# Fitting a minibinder to a cyanobacterial S23 ribosomal protein

Oily side chains favor shelter from water, while charged ones need either water or a polar partner. This site on the S23 ribosomal protein from Cyanophyceae mixes both kinds, with leucines, valines and a tryptophan sharing a helical surface with arginines and glutamates. A binder has to accommodate them side by side.

Target sequence: MSQFLTRKQRYIIDQLPIRLGGIAANLARVNSFGKNPKNSKLVASLLRESAWFIEWSAPDTSLEFALELVEIQRQIVRWLADWSRIWNDELEREIVLAKSQNWSESLLIRSGLLEP

Starting binder sequence: RKKSDLKKIYRILDERVDELKDEIKRAIKEGGDDGELKKEFKELLELLFILIILLEEMEKEEDEDEEEDEAEDEEEISEKPKKPDDKKKKKKK

The predicted pose of the binder on its target:
């Protein structure tokens, strides 16, 4: 019998710091893989997964942190709504990579995973 | 066309997200009731959930148009969350 656990169900089993770390990892991969222009679909999928992870984690954070997460999510959604233009414009693509890296670093700090 | 209708719905919901986000931010600054703020935030997340679903539908429509336009070789990564098969990487072309 196949297991019907959804991506969401598997994700929310982890504790919040690990969940936030997953968002940060995807966003770092956006920056890393996005340097290769052939990775358009991979980068878009990482961004989309990050948007879903935010959707599934934000309710478990403080309201102020949740709104910061939603700001990230909203920007991701807007990029994806116009992805062909964004990806094919070198300046816009660089903005996606730079912002994703900054968000990744911020989330790692906020998650507490980097603390000894 | 269905893609055009989806874009219209997306734009309407995207504007609603902005409105609700701004309302919540203002309510926080004004010391709004915590229970009401959490209820409004839940509504915001529901809107974002719908937006992400719409993006996936619009992307699916866009991919079908591209395939019709190009008779190209395969080398693709599926962007939909359709991973029913066992492969780590999907190829359509």
């Amino acid at each position: 019998m196949s297991q019907f656990l959804t991506r969401k169900q598997r994700y929310i089993i982890d504790q919040l710091p690990i969940r936030l770390g997953g968002i940060a990892a995807n966003l770092a991969r956006v920056n890393s893989f996005g340097k290769n222009p052939k990775n358009s679909k991979l980068v878009a999928s990482l961004l989309r997964e990050s948007a879903w992870f935010i959707e599934w984690s934000a309710p478990d954070t403080s309201l102020e942190f949740a709104l910061e997460l939603v700001e990230i999510q909203r920007q991701i959604v807007r990029w994806l709504a116009d992805w062909s233009r964004i990806w094919n414009d070198e300046l816009e693509r660089e903005i996606v990579l730079a912002k994703s890296q900054n968000w990744s670093e911020s989330l790692l700090i906020r998650s507490g995973l980097l603390e000894p | 066309r269905k893609k055009s209708d989806l874009k219209k719905i997306y734009r309407i919901l995207d504007e609603r997200v902005d409105e609700l986000k701004d309302e919540i931010k203002r309510a926080i600054k004004e010391g709004g009731d915590d229970g009401e703020l959490k209820k409004e935030f839940k509504e915001l997340l529901e809107l974002l959930f719908i937006l992400i679903i719409l993006l996936e539908e619009m992307e699916k429509e866009e991919d079908e148009d591209e395939e019709e336009d190009e008779a190209e070789d395969e080398e693709e990564i599926s962007e939909k969350p359709k991973k029913p098969d066992d492969k780590k990487k999907k190829k359509k072309k």

The 93-residue binder meets the site with two helices. All structures here are computed, and each swap's effect is inferred from them rather than measured. Every swap is made in the binder and judged against the working design, the best one so far, which begins as the starting sequence.

## Design 1: L51M

Does L51M make the binder less sticky toward the target?

Result: Yes, it is predicted to be less sticky. Leu51, in the binder's second helix, rests against target Val77, and methionine does the same. Both side chains are nonpolar, and the contacts do not explain the loss. The swap is dropped.

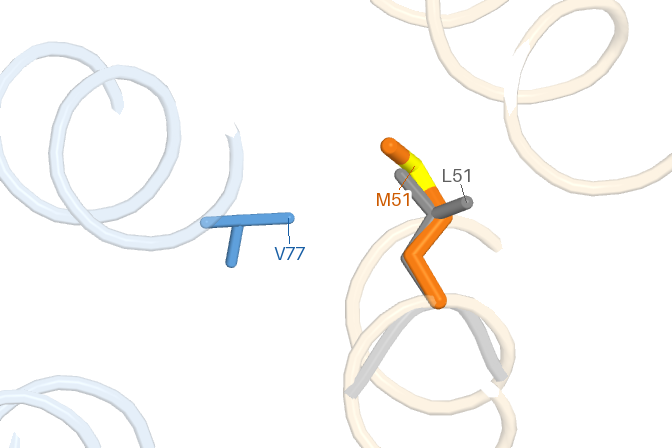
L51M beside target Val77, with the old side chain gray, the new one orange and target residues blue. These views use one predicted model apiece and draw its polar contacts as dashes; the text counts only contacts that most of the models share.

## Design 2: E59S

What consequence does E59S have for binding?

Result: Predicted binding becomes weaker. Glu59, in the binder's second helix, forms a salt bridge with target Arg48, whereas serine has no lasting contact with the target. A short, neutral side chain probably lacks both the reach and the charge to pair with arginine. Glu59 stays.

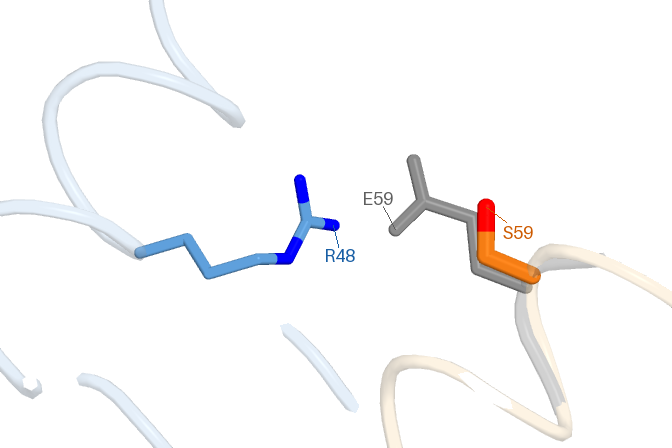
E59S with target Arg48.

## Design 3: I24T

Is I24T likely to improve, impair or maintain binding?

Result: It likely impairs binding, by prediction. Ile24, in the binder's first helix, leans on target Leu67. Threonine keeps that contact and adds target Leu63, but its hydroxyl may suit these oily neighbors poorly.

The rest of the helix changes partners too. Binder Asp14 gains a salt bridge and a backbone hydrogen bond with target Arg74, and binder Val17 meets target Val70. However, binder Asp18 loses its bridge to target Arg78, binder Lys25 loses its bridge to target Glu71, and binder Lys21 no longer nestles against that glutamate. Ile24 is retained.

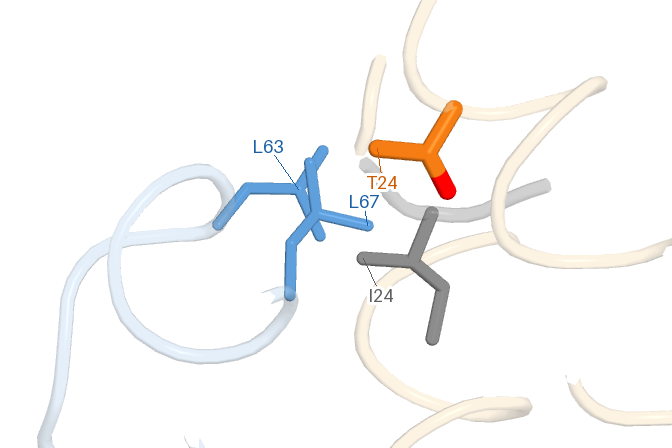
I24T with target Leu63 and Leu67, the old binder overlaid on the new pose.

## Design 4: L44D and E79V

With L44D and E79V, does the binder lose its grip?

Result: Yes, predicted binding is far weaker, and no reliable bound arrangement emerges. In the working design, second-helix Leu44 covers target Val70, while binder Glu79 lies in a loop without a consistent partner. Burying a charged aspartate against valine is a plausible cause, though the paired swaps cannot be separated. Neither is kept.

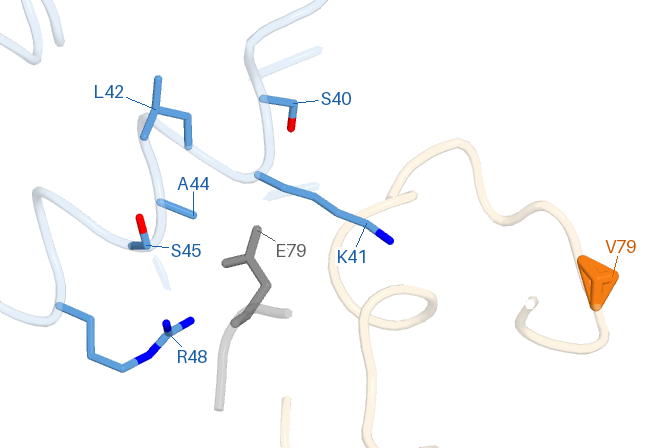
E79V, with the variant overlaid on the earlier design's pose, and target Ser40, Lys41, Leu42, Ala44, Ser45 and Arg48.

## Design 5: E79S

What does E79S do to binding?

Result: Predicted binding is essentially unchanged. Neither glutamate nor serine at this binder loop position holds on to the target, so the negative charge appears dispensable. The working design stays as it is.

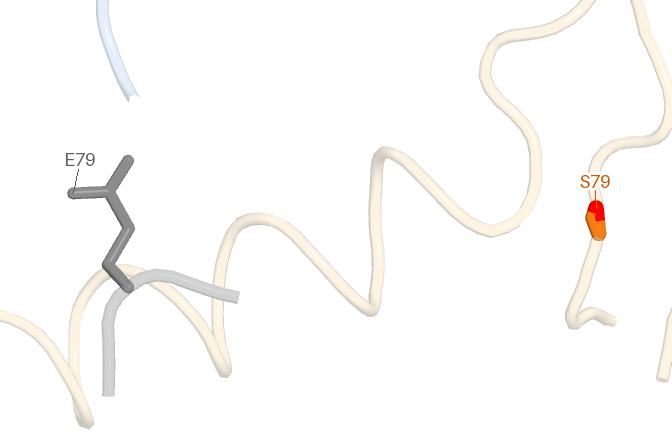
E79S, with the old binder overlaid on the new pose and no target residue near enough to draw.

## Design 6: E76K

Should E76K be expected to help, hurt or preserve binding?

Result: It is expected to preserve binding. Binder position 76 lies late in the second helix and has no regular target partner as either glutamate or lysine. That probably explains why reversing its charge matters so little. The swap is not adopted.

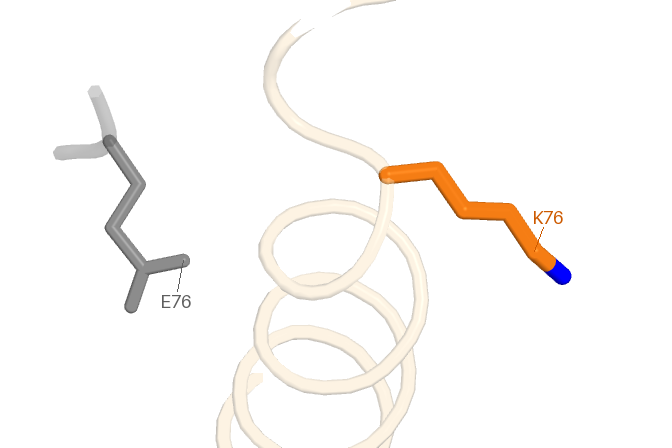
E76K, with the old binder overlaid on the new pose and no target residue within drawing range.

## Design 7: V17A and L51M

Do V17A and L51M together make the binder less sticky?

Result: Yes, the modelled binder is less sticky. First-helix position 17 only grazes target Arg74 as either valine or alanine, and Met51 keeps leucine's contact with target Val77. Binder Tyr10 gains a hydrogen bond to that valine's backbone and binder Asp14 bridges to target Arg74, while binder Leu45 leaves target Ala58.

L51M already lowers the prediction alone, so V17A need not be responsible. Both are dropped.

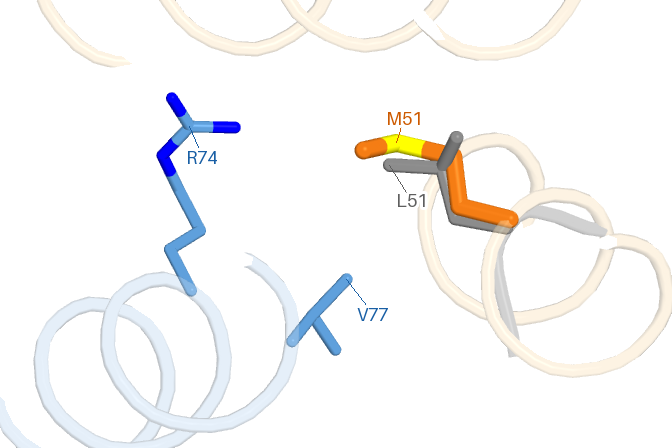
L51M with target Arg74 and Val77.

## Design 8: L37G and L44Y

What follows for binding from L37G and L44Y?

Result: Computed binding becomes weaker. In the binder's second helix, glycine gives up most of Leu37's contact with target Leu63. Tyr44 still covers target Val70 and adds a hydrogen bond to its backbone.

Around target Arg74, binder Asp14 gains a salt bridge and a backbone hydrogen bond, binder Val17 settles in, and the like-charged binder Lys21 is no longer close. But binder Phe41 loses target Leu67, and binder Leu45 loses target Ala58. The lost nonpolar contact may outweigh the gains, though neither swap is isolated. Both leucines stay.

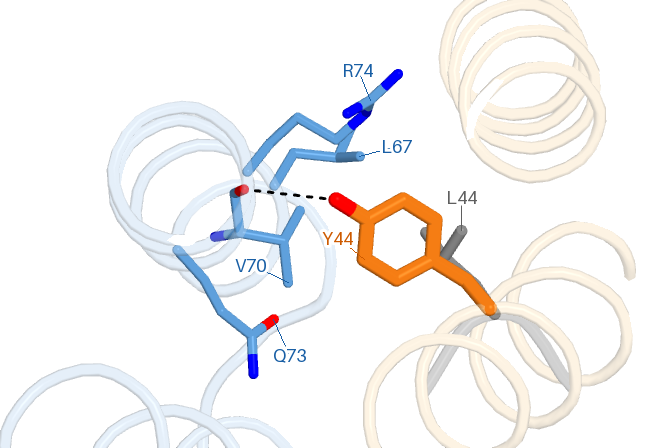
L44Y among target Leu67, Val70, Gln73 and Arg74.

## Design 9: E79K

Does E79K improve, impair or maintain binding?

Result: It likely maintains binding, according to the prediction. Lysine in this binder loop finds no lasting target partner, just like glutamate. With negative, neutral and positive residues all tolerated here, suspicion for Design 4 falls more on L44D, although valine is untested alone. The working design is unchanged.

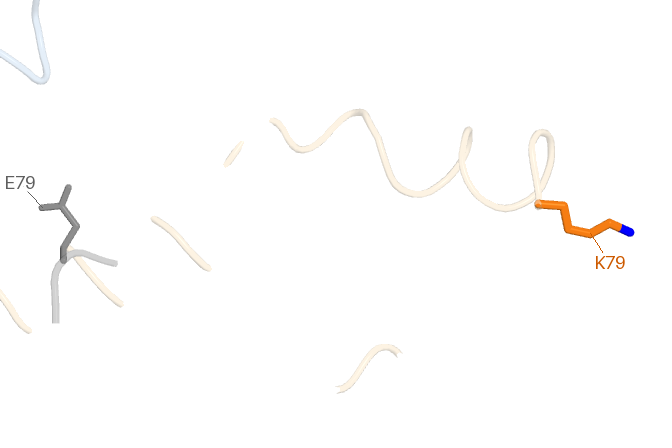
E79K, with the old binder overlaid on the new pose and no target residue close enough to show.

## Design 10: L45G

Is the L45G variant less sticky toward the target?

Result: Yes, it is predicted to be far less sticky, with no dependable docked position. Leu45, in the binder's second helix, fits against target Glu55, Ala58 and Pro59. Glycine has no side chain to fill that space and also tends to destabilize helices, and either effect could contribute. Leu45 remains.

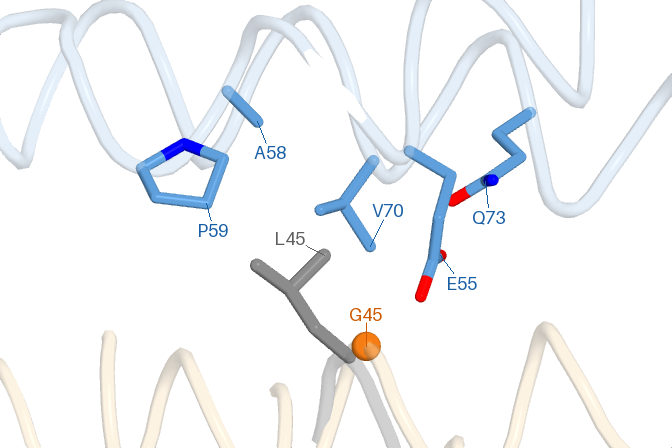
L45G with target Glu55, Ala58, Pro59, Val70 and Gln73.

## Design 11: E46L and E59K

How do E46L and E59K affect binding?

Result: Predicted binding weakens. Second-helix position 46 merely brushes target Glu55 as either glutamate or leucine. Lys59 forfeits the salt bridge to target Arg48, and binder Leu45 slips off target Ala58. Since serine at 59 also loses the bridge and fares worse, the missing acid is a reasonable explanation, though E46L may contribute. Neither swap is kept.

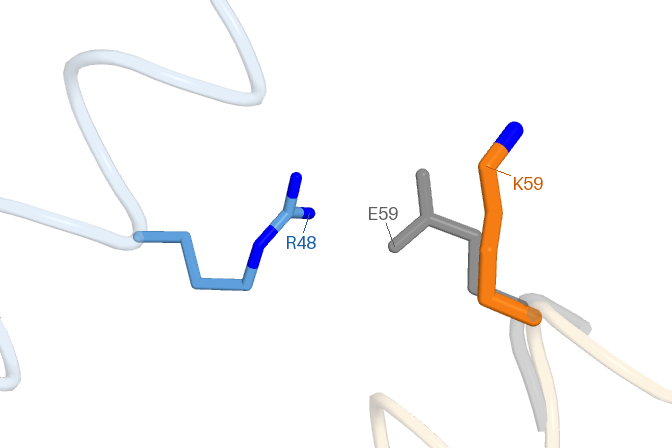
E59K with target Arg48.

## Design 12: F49Y and L55A

Would F49Y and L55A improve, impair or maintain binding?

Result: They are predicted to improve it. In the binder's second helix, Tyr49 keeps an aromatic ring against target Trp52, as phenylalanine does. Ala55 retains leucine's contacts with target Leu80 and Ala81 but no longer reaches Val77.

Binder Tyr10 gains a hydrogen bond to the backbone of target Val77, and binder Val17 and Leu48 come to rest on target Arg74. Binder Leu51 loses target Val77, and binder Glu56 loses its hydrogen bond to target Trp52. A smaller residue at 55 may let the helices settle better, but neither swap can claim the gain alone. Both enter the working design.

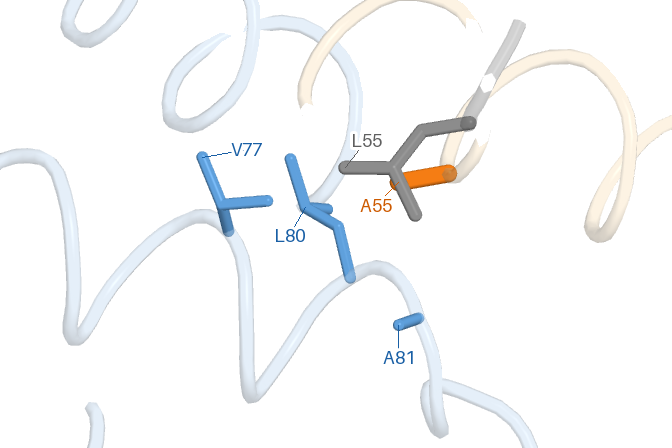
L55A with target Val77, Leu80 and Ala81.

## Design 13: Y49D and E56R

Do Y49D and E56R loosen the binder's hold?

Result: Yes, the predicted hold is far weaker. Asp49 gives up tyrosine's contact with target Trp52 and instead sits against the negative target Glu55. Arg56 lies along target Arg48, as Glu56 does, but now puts positive beside positive. Binder Tyr10 also loses its hydrogen bond to the backbone of target Val77.

Charge repulsion and the lost ring contact probably combine, in unknown shares. The working design keeps Tyr49 and Glu56.

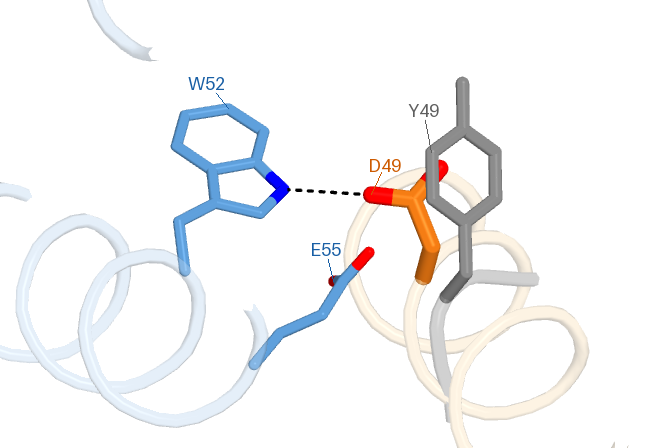
Y49D with target Trp52 and Glu55.

## Design 14: Y10F

What consequence does Y10F have for binding?

Result: Predicted binding becomes stronger. Tyr10, in the binder's first helix, lies against target Val77 and Ala81 and hydrogen-bonds to the target backbone at Val77 and Arg78. Phenylalanine gives up that bonding, keeps the nonpolar contacts and also rests on Arg78.

Binder Asp14 now nestles against target Arg78, and binder Asp18 against target Arg74, though Asp18 loses its bridge to Arg78. Binder Leu51 regains target Val77. The hydroxyl's bonds may not repay the cost of taking it out of water, leaving a plain ring better suited here. Y10F joins the working design.

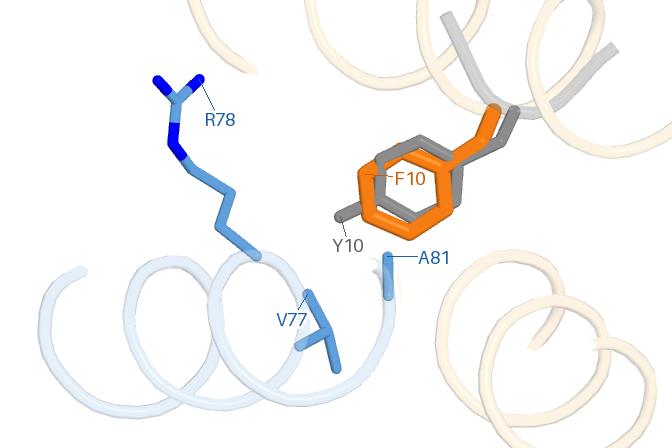
Y10F with target Val77, Arg78 and Ala81.

## Design 15: L45G

In this working design, does L45G improve, impair or maintain binding?

Result: It is predicted to impair binding severely. Binder Leu45 rests on target Glu55 and Pro59, while glycine only skims Glu55. Binder Phe41, a helical turn away, also loses target Ala58 and Val70, which suggests that the leucine supports the surrounding fit as well. The swap is dropped.

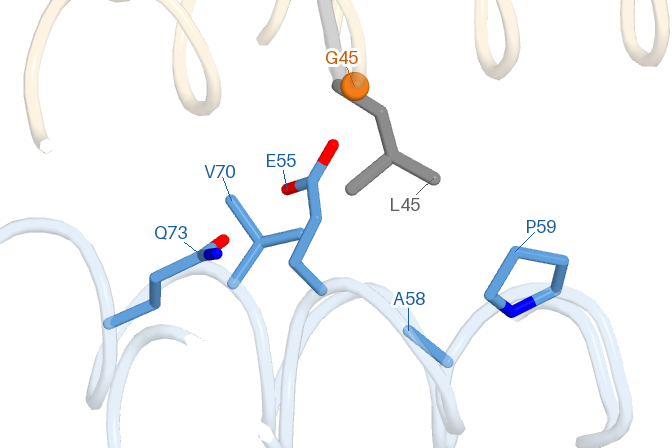
L45G amid target Glu55, Ala58, Pro59, Val70 and Gln73.

## Design 16: I28M and K93Q

With I28M and K93Q, does the binder become less sticky?

Result: No, it is predicted to be about equally sticky. Met28, in the binder's first helix, touches target Leu63 and Glu64 just as isoleucine does. Position 93, at the tip of the binder's tail, has no settled contact as either lysine or glutamine. The pair is not adopted.

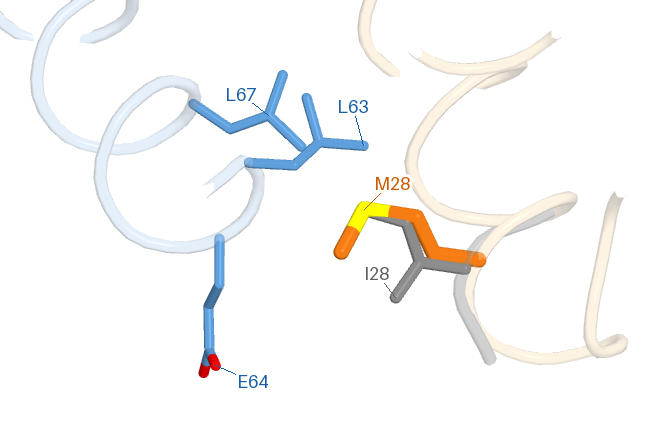
I28M with target Leu63, Glu64 and Leu67.

## Design 17: I28M

What effect does I28M have on its own?

Result: Computed binding is about the same. Methionine again takes over isoleucine's contacts with target Leu63 and Glu64, so this spot seems to accept a branched or an unbranched nonpolar chain. K93Q therefore appears to mask nothing in the previous design. Ile28 stays.

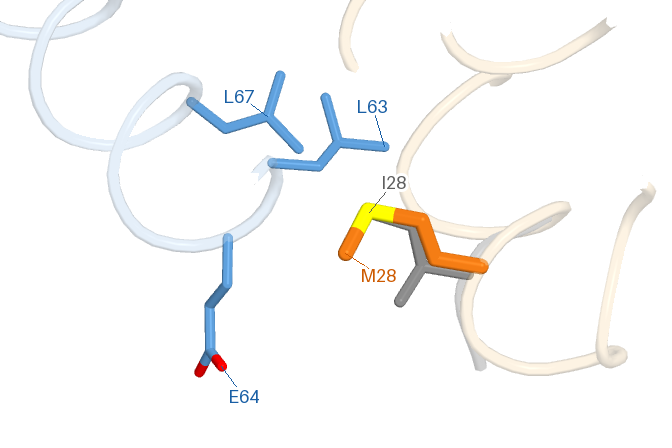
I28M alone, beside target Leu63, Glu64 and Leu67.

## Design 18: V17A and L51M

Are V17A and L51M likely to improve, impair or maintain binding in this working design?

Result: They likely maintain it, by prediction. Ala17 has only a glancing contact with target Arg74, where valine sits snugly. Met51 still meets target Val77, and binder Ile24 gains target Leu63.

The same pair lowers the prediction in Design 7, so its cost seems to depend on the changes since made at binder positions 10, 49 and 55. The contacts do not show how. Neither swap is carried forward.

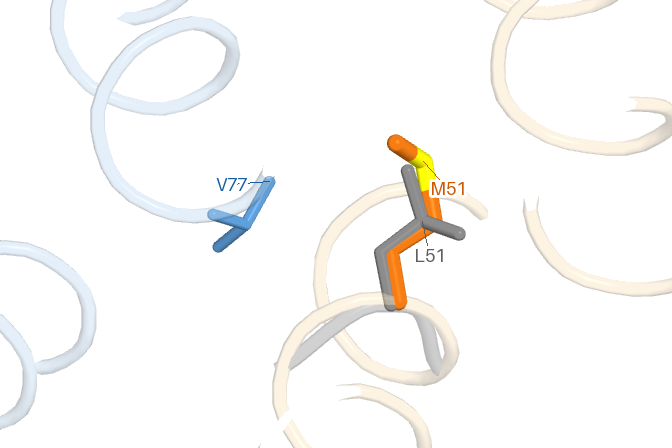
L51M against target Val77.

## Design 19: I28M and L51M

Do I28M and L51M make the binder less sticky?

Result: No, predicted stickiness is about equal. Binder Met28 preserves the contacts with target Leu63 and Glu64, and binder Met51 preserves the one with target Val77. Both nonpolar replacements seem tolerated in this setting, with no evident benefit. The working design stands.

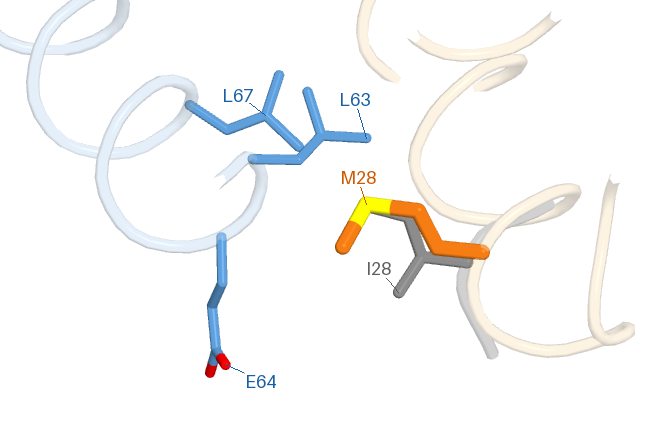
I28M next to target Leu63, Glu64 and Leu67.

## What does this target want from a binder?

The best design overall is Design 14, which carries Y10F, F49Y and L55A. It is predicted to bind far better than the start, and its interface is modelled with confidence.

Final binder sequence: RKKSDLKKIFRILDERVDELKDEIKRAIKEGGDDGELKKEFKELLELLYILIILAEEMEKEEDEDEEEDEAEDEEEISEKPKKPDDKKKKKKK

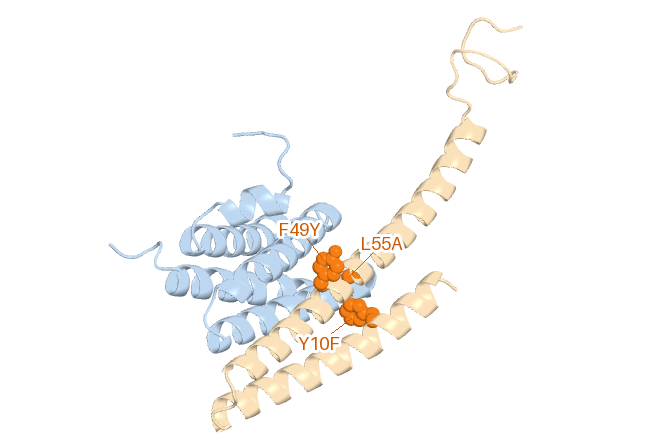
The final complex, with the target pale blue, the binder pale orange and side chains that differ from the start as orange spheres.

The predictions favor a continuous nonpolar face on the binder's second helix. Leu45, against target Glu55 and Pro59, has the clearest support. Binder Leu37, Phe41, Leu44 and Leu48 cover the stretch around target Leu63, Leu67 and Val70, although their individual contributions are untested. An aromatic residue at binder position 49 suits target Trp52, and alanine at 55, facing target Leu80 and Ala81, is favored in combination with Tyr49.

On the first helix, the predictions prefer phenylalanine to tyrosine at position 10, near target Val77 and Ala81, and isoleucine to threonine at 24, against target Leu67. Methionine is tolerated at binder position 28, and at 51 only in the later setting.

Around this core, they favor complementary charges, most clearly binder Glu59 opposite target Arg48. The final model also pairs binder Asp14 and Asp18 with target Arg74, Asp14 with target Arg78, binder Lys21 and Lys25 with target Glu71, and binder Asp63 with target Lys41.

The predictions argue against glycine or charged residues in the nonpolar face, and against placing like charges beside target Arg48 or Glu55. The swaps at binder positions 76, 79 and 93, which have no lasting target partner, offer no predicted gain.